# An antibody Fv against a cyanobacterial acyl carrier protein phosphodiesterase

An arginine sits on a helix of this binding site, with a second arginine beside it and greasy side chains close by. The target is acyl carrier protein phosphodiesterase from Cyanophyceae, possibly a single domain of it. Nothing here is measured: structures and effects on binding are all computed.

Target sequence: MNWLAHLLLAKPDVESRLGNLLGDLVKGRERRNLPAQFQLGLQCHQAIDSYTDSHWIVKRSKQRIRANYLRFSGILVDVFYDHLLAQNWHHYSALSLSDFTTQVYSSFTDYLEQIPLRASLIIRRMIQEDWLGSYQSFWGIETTLQRISWRITRRTNCCCDLTPAINELKEQYFEFEQDFREFFPQLTKHIQSWNFSH

Starting Fv: VH: EVQLVESGGGLVQPGGSLRLSCAASGFTFSRYIMHWVRQAPGKGLEWVSAITHGGGLTYYADSVKGRFTISRDNSKNTLYLQMNSLRAEDTAVYYCARKPHPPGDGGRGIDVWGQGTLVTVSS VL: DIQMTQSPSSLSASVGDRVTITCQASQDIHDYLNWYQQKPGKAPKLLIYDADNLHTGVPSRFSGSGSGTDFTFTISSLQPEDIATYYCQQSLDYPSTFGQGTKVEIK

The predicted pose of the binder on its target:
């Protein structure tokens, strides 16, 4: 799952939500150096990704992705599922998407100095440009794939452009939507149980 | 050709209201974050307000918060600024401004500006 | 709020001179710094974005450098059409603040 799902499924406090995002923004051993208040959110992030990556429905969605994107099928399905979450938002939250994102963005403002500078700059941009709200549109997903491609290219020195992969979603939209609608309630139940135990 | 054309400026008394419009053409308006920037006569540039592509989030300078409301109608390619409780210090040329979509996590400046519309607040 | 301080407030130079304008941020803004040119009676024009990137169609005599809190804008060889007021702007946080401007004139 991508950031919208992580924020929805996390405990509703700012530390849990921020910790969930830090799971994507801080890698490896540097995670242990994060303040203690974010560590539970990091564990929730890992629980979400572990459940998602091993789930047979998610494997079915990955198999819909063309072979030339095979090494990125996980990233693509995560982004596609956040689009489908945003499009079907009223089934999964009592708040409108706009009210939810506004609440989350507002809660982060006082915590940005407590996280690594690179993560802080990215989250500031997400808030200012409303990346989560943009997930409702194909344009927003296209833009998200551009941002991911840019980061992969810089980090790995590999020429990577995932932007055309939006066509995988468009061409099989109803199949991905059926997969998401079957999967997401199971993920939600699993993470609710996880949150209760932690 | 990318264009922004402001309208609705004029003379207004203190405490009055005015609504500015900005007509956008030559680009997909609904994909861009839009701004208002003003310039008092003989003074520098002052950022006033911003609105996200879908209109879901709005931001204001402290000097105008609670008095001004930014909005957009993406079906009409139009940006608005509703100005209430106007004061003499609101006298300025108001520019409609477009922020481009940057690649990656870099911030781009404002790449397209309108011609501006003059608002004069005077008794 | 992040304050932007430009220096100098005004300058006069001869055609062909190298002109340097500085901009200082009140806090670390990484490279989220833009430069604009404004001629009298006209809207501003973007020259440099993200500290050192030349905007499309801008002559190569214009350049920018810096990161963090200290930024420099340079005109390598001043031309008569470069008479204008120049502004820096930070784009890290709202409010997206501008410097007070630097007026450039020909001697």
């Amino acid at each position: 799952m991508n950031w919208l799902a992580h924020l929805l499924l996390a405990k509703p406090d700012v530390e849990s939500r921020l910790g969930n995002l830090l799971g994507d923004l801080v890698k490896g051993r540097e995670r242990r150096n994060l303040p203690a208040q974010f560590q539970l959110g990091l564990q929730c992030h890992q629980a979400i990704d572990s459940y998602t990556d091993s789930h047979w429905i998610v494997k079915r969605s990955k198999q819909r992705i063309r072979a030339n994107y095979l090494r990125f099928s996980g990233i693509l399905v995560d982004v596609f599922y956040d689009h489908l979450l945003a499009q079907n938002w009223h089934h999964y939250s009592a708040l409108s998407l706009s009210d939810f994102t506004t609440q989350v963005y507002s809660s982060f403002t006082d915590y940005l100095e407590q996280i690594p500078l690179r993560a802080s700059l990215i989250i500031r941009r997400m808030i200012q440009e409303d990346w989560l709200g943009s997930y409702q549109s194909f344009w927003g997903i296209e833009t998200t794939l551009q941002r991911i491609s840019w980061r992969i290219t810089r980090r790995t020195n590999c020429c990577c452009d995932l932007t055309p992969a939006i066509n995988e979603l468009k061409e099989q939209y109803f199949e991905f939507e059926q997969d998401f609608r079957e999967f997401f309630p199971q993920l939600t139940k699993h993470i609710q149980s996880w949150n209760f135990s932690h | 050709e990318v264009q922004l054309v402001e309208s609705g400026g004029g003379l207004v008394q203190p405490g009055g209201s005015l609504r500015l419009s900005c007509a956008a053409s030559g680009f997909t308006f609904s994909r861009y974050i839009m701004h208002w920037v003003r310039q008092a006569p003989g003074k520098g540039l002052e950022w006033v307000s911003a609105i996200t592509h879908g209109g879901g989030l709005t931001y204001y300078a402290d000097s105008v918060k609670g008095r001004f409301t930014i909005s957009r109608d993406n079906s009409k390619n139009t940006l608005y600024l509703q100005m209430n409780s106007l004061r003499a210090e609101d006298t300025a040329v108001y520019y409609c401004a477009r922020k481009p979509h940057p690649p990656g996590d870099g911030g781009r400046g404002i790449d397209v500006w309108g011609q501006g519309t003059l608002v004069t607040v005077s008794s | 709020d992040i304050q932007m301080t430009q220096s100098p407030s005004s300058l006069s130079a001869s055609v062909g001179d190298r002109v340097t304008i500085t901009c200082q941020a009140s806090q670390d803004i990484h490279d989220y710094l833009n430069w604009y040119q404004q001629k009298p009676g006209k809207a501003p024009k973007l020259l440099i974005y993200d500290a050192d990137n030349l905007h499309t169609g801008v002559p190569s005599r214009f350049s920018g450098s810096g990161s963090g809190t200290d930024f420099t804008f340079t005109i390598s060889s001043l031309q008569p059409e470069d008479i204008a007021t120049y502004y820096c702007q930070q784009s890290l946080d709202y409010p997206s603040t501008f410097g007070q401007g630097t007026k450039v004139e020909i001697k």

That arginine is R125. Binder residues carry H: for the heavy chain or L: for the light chain, and target residues have no prefix. Numbering runs sequentially along each chain, not by an antibody scheme. Each trial builds on the current lead, initially the starting Fv.

## W139 and the flanking loops

Trial 1 combines R to E at position H:31 with Y to F at position L:32. The model predicts essentially unaltered binding, and neither is kept. Glutamate lies against W139 as arginine does, suggesting that this contact needs no positive charge. Phenylalanine keeps L121 and adds R125, while H:L57 loses D130 and H:Y59 loses its hydrogen bond to the I127 backbone.

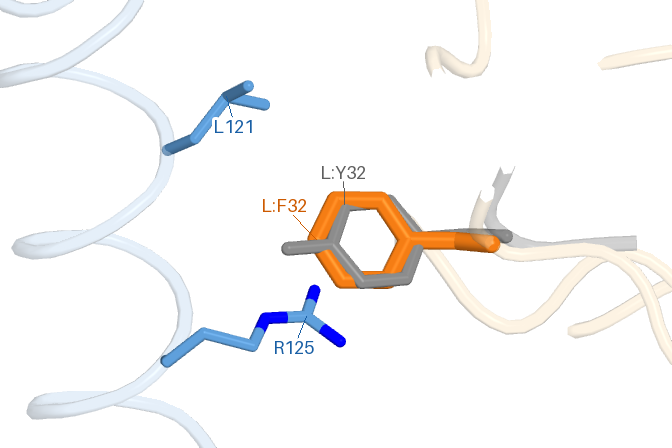
Y to F at position L:32 near L121 and R125, with the old side chain gray, the new one orange and target residues blue. Only one of the repeated predictions is pictured each time, with dashes for its possible hydrogen bonds; the text follows the consensus of the predictions, so the two can differ.

Trial 2 pairs H to K at position H:53 with H to Y at position H:101. The predicted association is far weaker than in the current lead. Both histidines touch W139, and H:H53 also meets S134 and hydrogen-bonds to the E129 backbone. Their compact rings may fit where longer side chains cannot, but the variant has no reliable placement to inspect.

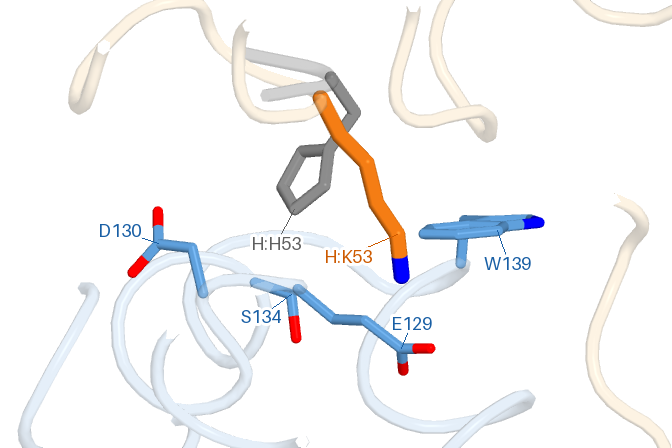
H to K at position H:53, with E129, D130, S134 and W139.

Trial 3 is R to I at position H:31. Predicted binding is reduced. Isoleucine still touches W139, so the contacts do not explain the loss. A branched, wholly nonpolar side chain may suit this spot less than a polar one.

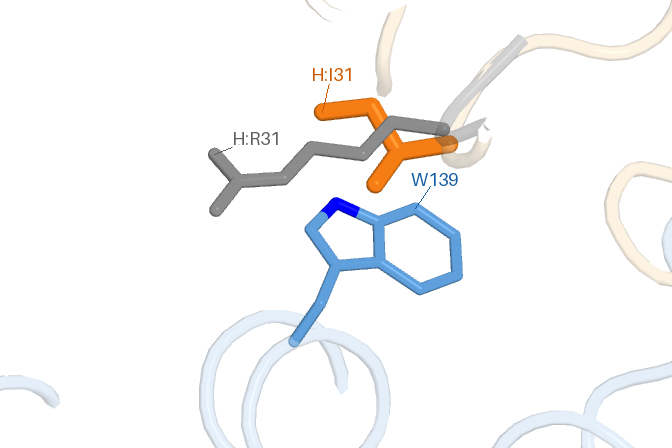
R to I at position H:31, beside W139.

## The light chain along the R125 helix

Trial 4 makes I to T at position H:33, G to Q at position H:104 and L to N at position L:92. The computed effect is strongly unfavorable, and the Fv cannot be placed with confidence. In the current lead, H:I33 rests against E129, L:L92 rests against R124, and H:G104 has no lasting contact. Lost hydrophobic surface or a stiffer loop could be responsible.

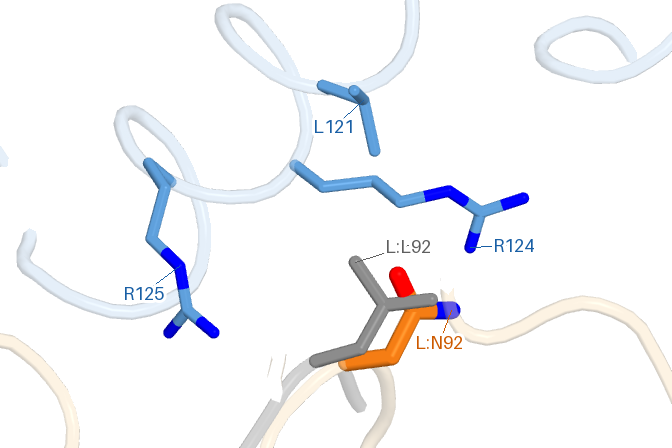
L to N at position L:92, with L121, R124 and R125.

Trial 5 introduces R to W at position H:31, Y to P at position H:59 and S to Y at position L:91. In the model, it performs far worse than the current lead, again without a trustworthy complex. Proline cannot supply the tyrosine's hydrogen bond to I127. The new rings may also crowd W139 or R125, which the L:S91 backbone normally engages.

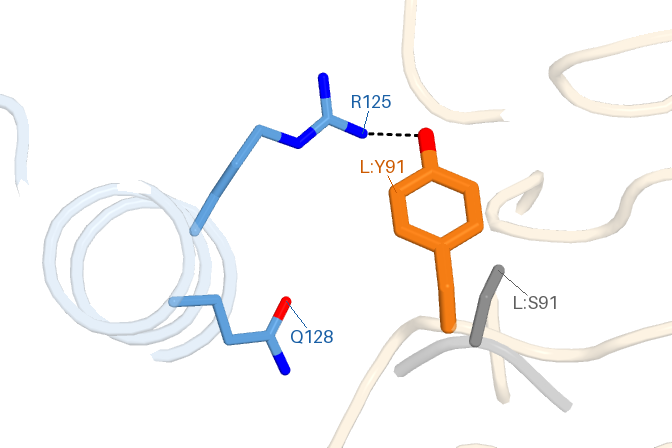
S to Y at position L:91, with R125 and Q128.

Trial 6 is Y to R at position L:32. This variant is expected to bind far more strongly and becomes the current lead. Arginine touches L121 just as tyrosine does, and the gains appear in CDR-H3: H:H101 reaches E129, the H:P102 backbone hydrogen-bonds to R125, and H:P103 meets R147. The flexible arginine may let that loop settle against the target, a benefit that charge matching alone would miss beside this basic helix.

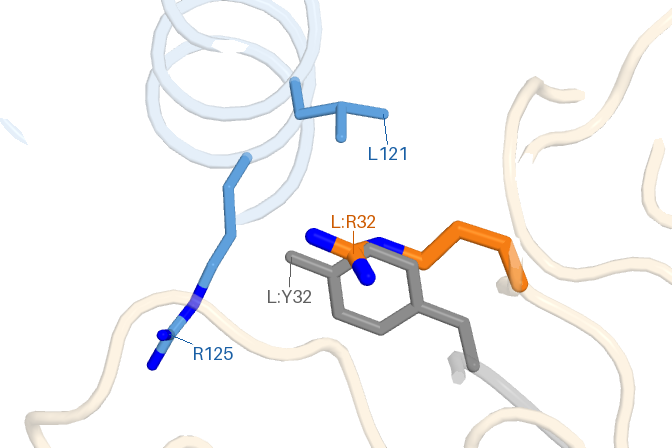
Y to R at position L:32, with L121 and R125.

## CDR-H3 near W150

Trial 7 is D to I at position H:105. The model reports about the same binding, so aspartate stays. The position trades W150 for R118 and I122, while H:P103 shifts from Q146 onto W150. One set of contacts seems to compensate for the other.

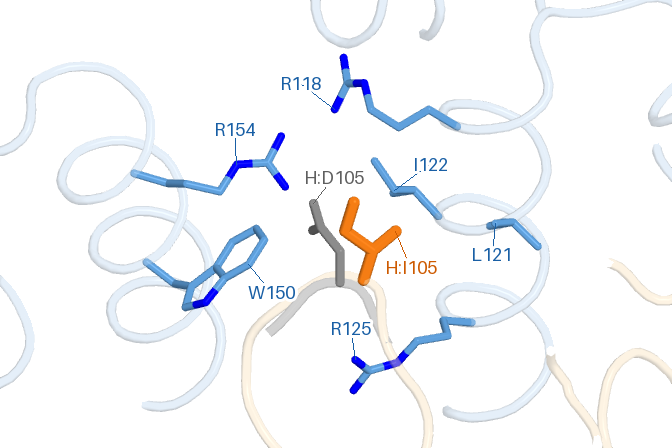
D to I at position H:105, among R118, L121, I122, R125, W150 and R154.

Trial 8 combines Y to N at position H:59, P to V at position H:103 and L to V at position L:92. The modelled association is weaker than in the current lead. The shorter asparagine loses I127, and H:V103 gives up Q146 and R147 to graze W150. L:V92 moves from R124 to L121 but keeps the backbone hydrogen bond to Q128. The H:P102 bond to R125 disappears as one from H:D105 forms, so no single cause stands out.

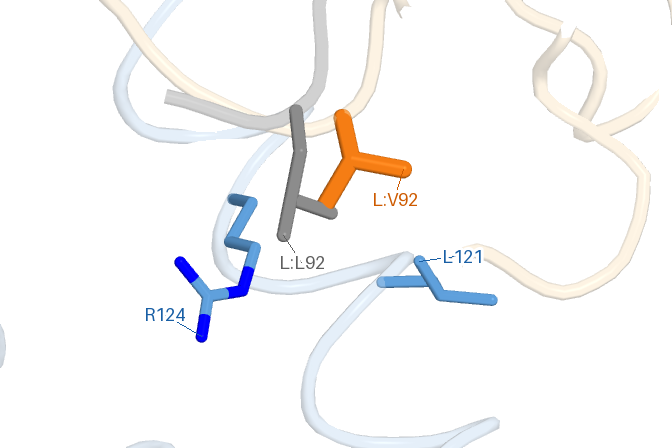
L to V at position L:92, with L121 and R124.

Trial 9 pairs D to A at position H:105 with H to L at position L:30. Predicted binding falls sharply. Alanine only brushes I122, R125 and W150, while leucine retains the histidine's contacts with L117 and L121. H:H101 even gains a hydrogen bond to E129. Looser packing at W150 may contribute, but the contacts hardly explain so large a drop.

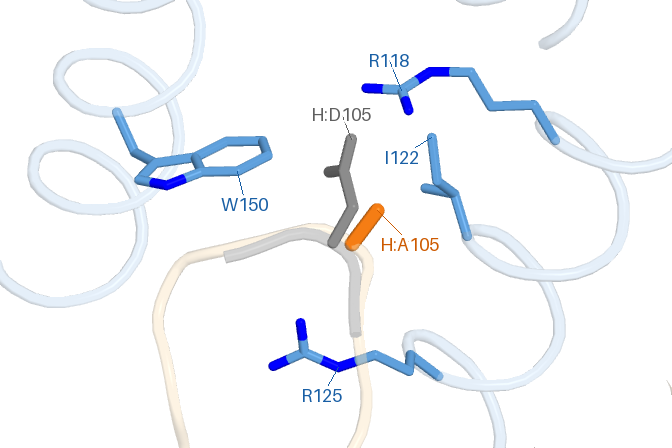
D to A at position H:105, with R118, I122, R125 and W150.

## The heavy chain around W139 and E129

Trial 10 is H to V at position H:53. Its computed effect is strongly unfavorable. Valine touches E129 instead of W139, and H:L57 loses D130. Together with the lysine trial, this suggests that the flat histidine ring against the tryptophan helps seat CDR-H2.

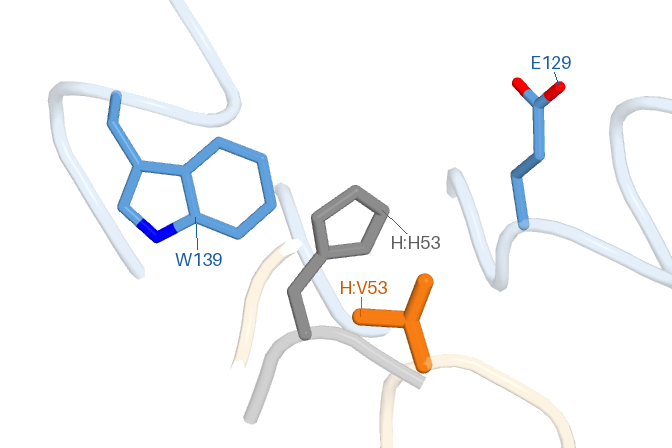
H to V at position H:53, with E129 and W139.

Trial 11 makes R to H at position H:31, R to P at position H:108 and N to T at position L:53. It outperforms the current lead in the model, and all three mutations carry forward. Histidine keeps the contact with W139 and adds a hydrogen bond to it, which is a plausible source of the gain. The other positions make no persistent target contact before or after, though they could act through loop shape.

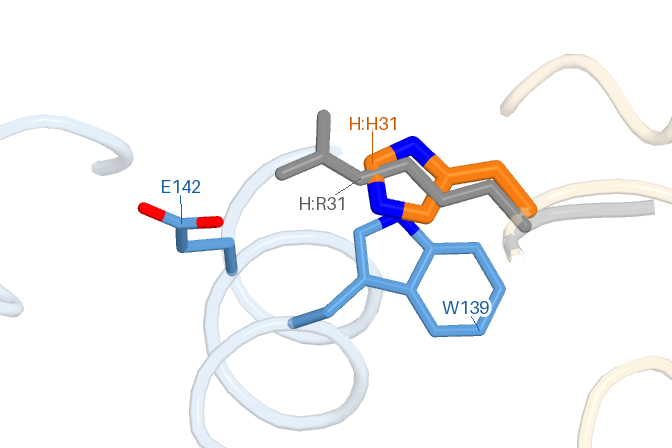
R to H at position H:31, with W139 and E142.

Trial 12 pairs I to D at position H:33 with D to G at position H:105. The variant is expected to bind about as strongly as the current lead and is set aside. Aspartate merely skims Q128 and E129, and glycine exchanges W150 for a backbone hydrogen bond to R125. H:P103 loses R147, but H:H53 bonds to the E129 and D130 backbones and H:L57 reaches T102, perhaps balancing the losses.

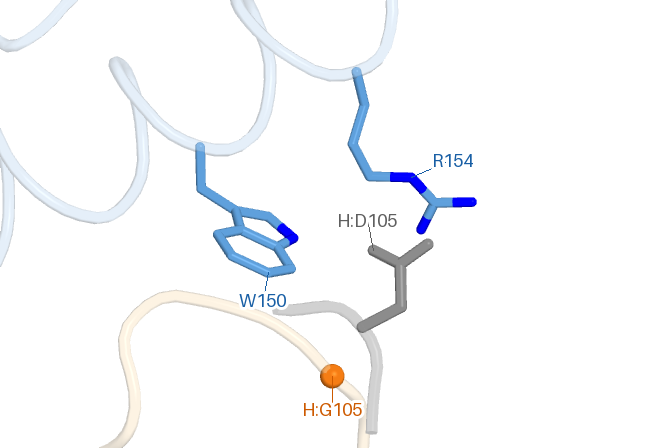
D to G at position H:105, with W150 and R154.

## From L121 across to S98

Trial 13 combines G to W at position H:106, H to W at position L:30 and L to D at position L:92. The model predicts severely impaired binding and finds no dependable arrangement. In the current lead, the H:G106 backbone bonds to R125, L:H30 covers L117 and L121, and L:L92 meets R124 and Q128. Tryptophans may simply be too bulky here, whatever the aspartate might offer R124.

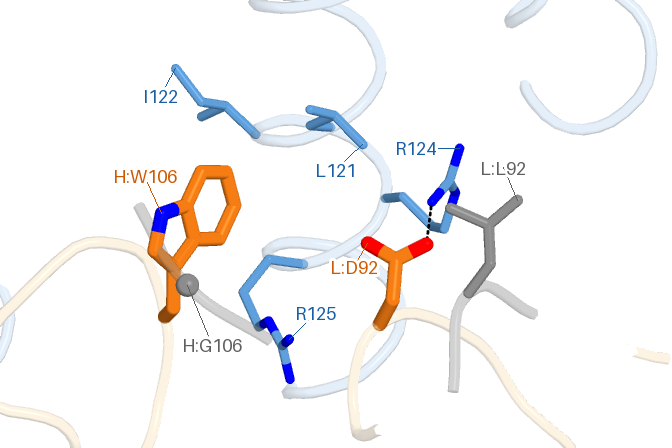
G to W at position H:106 and L to D at position L:92, with L121, I122, R124 and R125.

Trial 14 is R to Y at position L:32. The predicted association is far weaker than in the current lead. L121 remains in contact, but H:P102 loses its bond to R125, H:P103 loses Q146, and H:L57 loses D130. H:H53 gains a bond to the E129 backbone, while H:K99 comes close to the like-charged R125. This reversal supports an indirect role for the arginine in positioning CDR-H3.

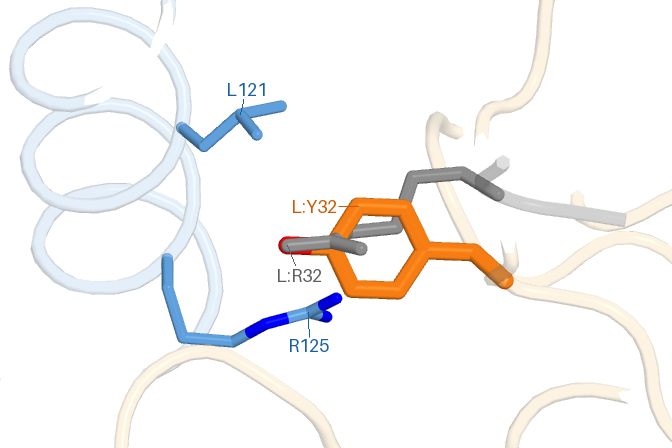
R to Y at position L:32, with L121 and R125.

Trial 15 pairs G to V at position H:56 with P to Y at position H:102. Predicted binding improves, and both are kept. Valine reaches S98, where glycine makes no lasting contact, and tyrosine preserves the backbone bond to R125. H:L57 gains T102 and H:K99 replaces H:H101 against E129, while H:P103 loses R147. Broader CDR-H2 coverage may help, though neither mutation is tested alone.

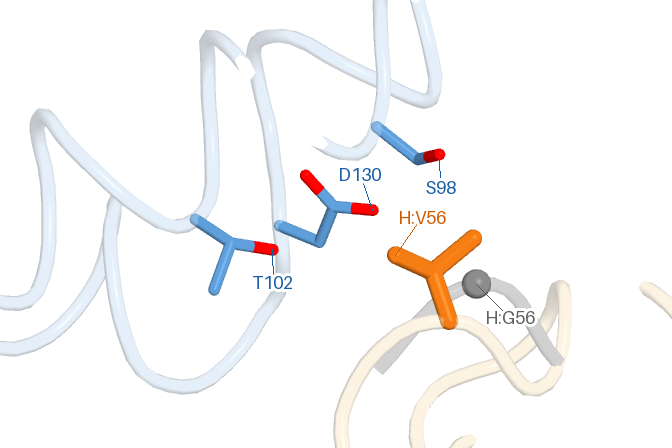
G to V at position H:56, with S98, T102 and D130.

## What the target wants

The trial 15 design is the overall best, with a confidently modelled interface and far better predicted binding than the start. It carries H:H31, H:V56, H:Y102, H:P108, L:R32 and L:T53.

Final Fv: VH: EVQLVESGGGLVQPGGSLRLSCAASGFTFSHYIMHWVRQAPGKGLEWVSAITHGGVLTYYADSVKGRFTISRDNSKNTLYLQMNSLRAEDTAVYYCARKPHYPGDGGPGIDVWGQGTLVTVSS VL: DIQMTQSPSSLSASVGDRVTITCQASQDIHDRLNWYQQKPGKAPKLLIYDADTLHTGVPSRFSGSGSGTDFTFTISSLQPEDIATYYCQQSLDYPSTFGQGTKVEIK

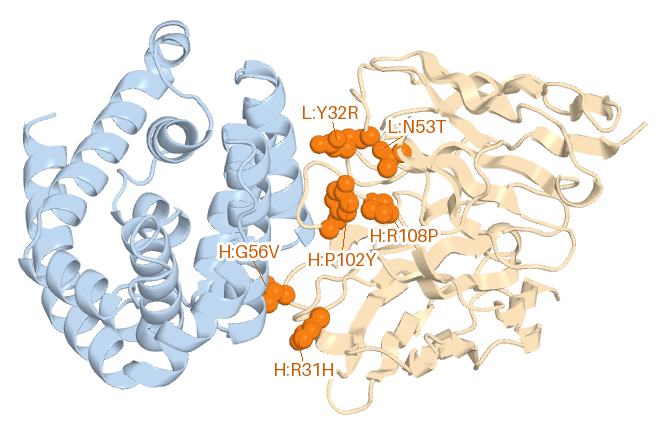
The final complex, with the target pale blue, the binder pale orange and side chains that differ from the start as orange spheres.

The predictions favor a CDR-H3 that offers R125 its backbone, here at H:Y102, H:G104 and H:G106, with arginine rather than tyrosine at L:32. Against W139 they favor histidine at H:53 and probably at H:31.

The best models also place hydrophobic H:V56 and H:L57 over S98, T102 and Y105, and keep H:Y59 bonded to I127. On the light chain, L:H30 covers L117 and L121, L:L92 and L:Y94 engage Q128, and acidic L:D93 forms a salt bridge with R124. H:105 accepts isoleucine without predicted gain or loss.

The clearest things to avoid are valine at H:53, isoleucine at H:31 and tyrosine at L:32. Bulky rings at L:91 or H:106, and replacements of L:H30, H:Y59 or L:L92, also fare poorly in the model, though only combined mutations support those warnings.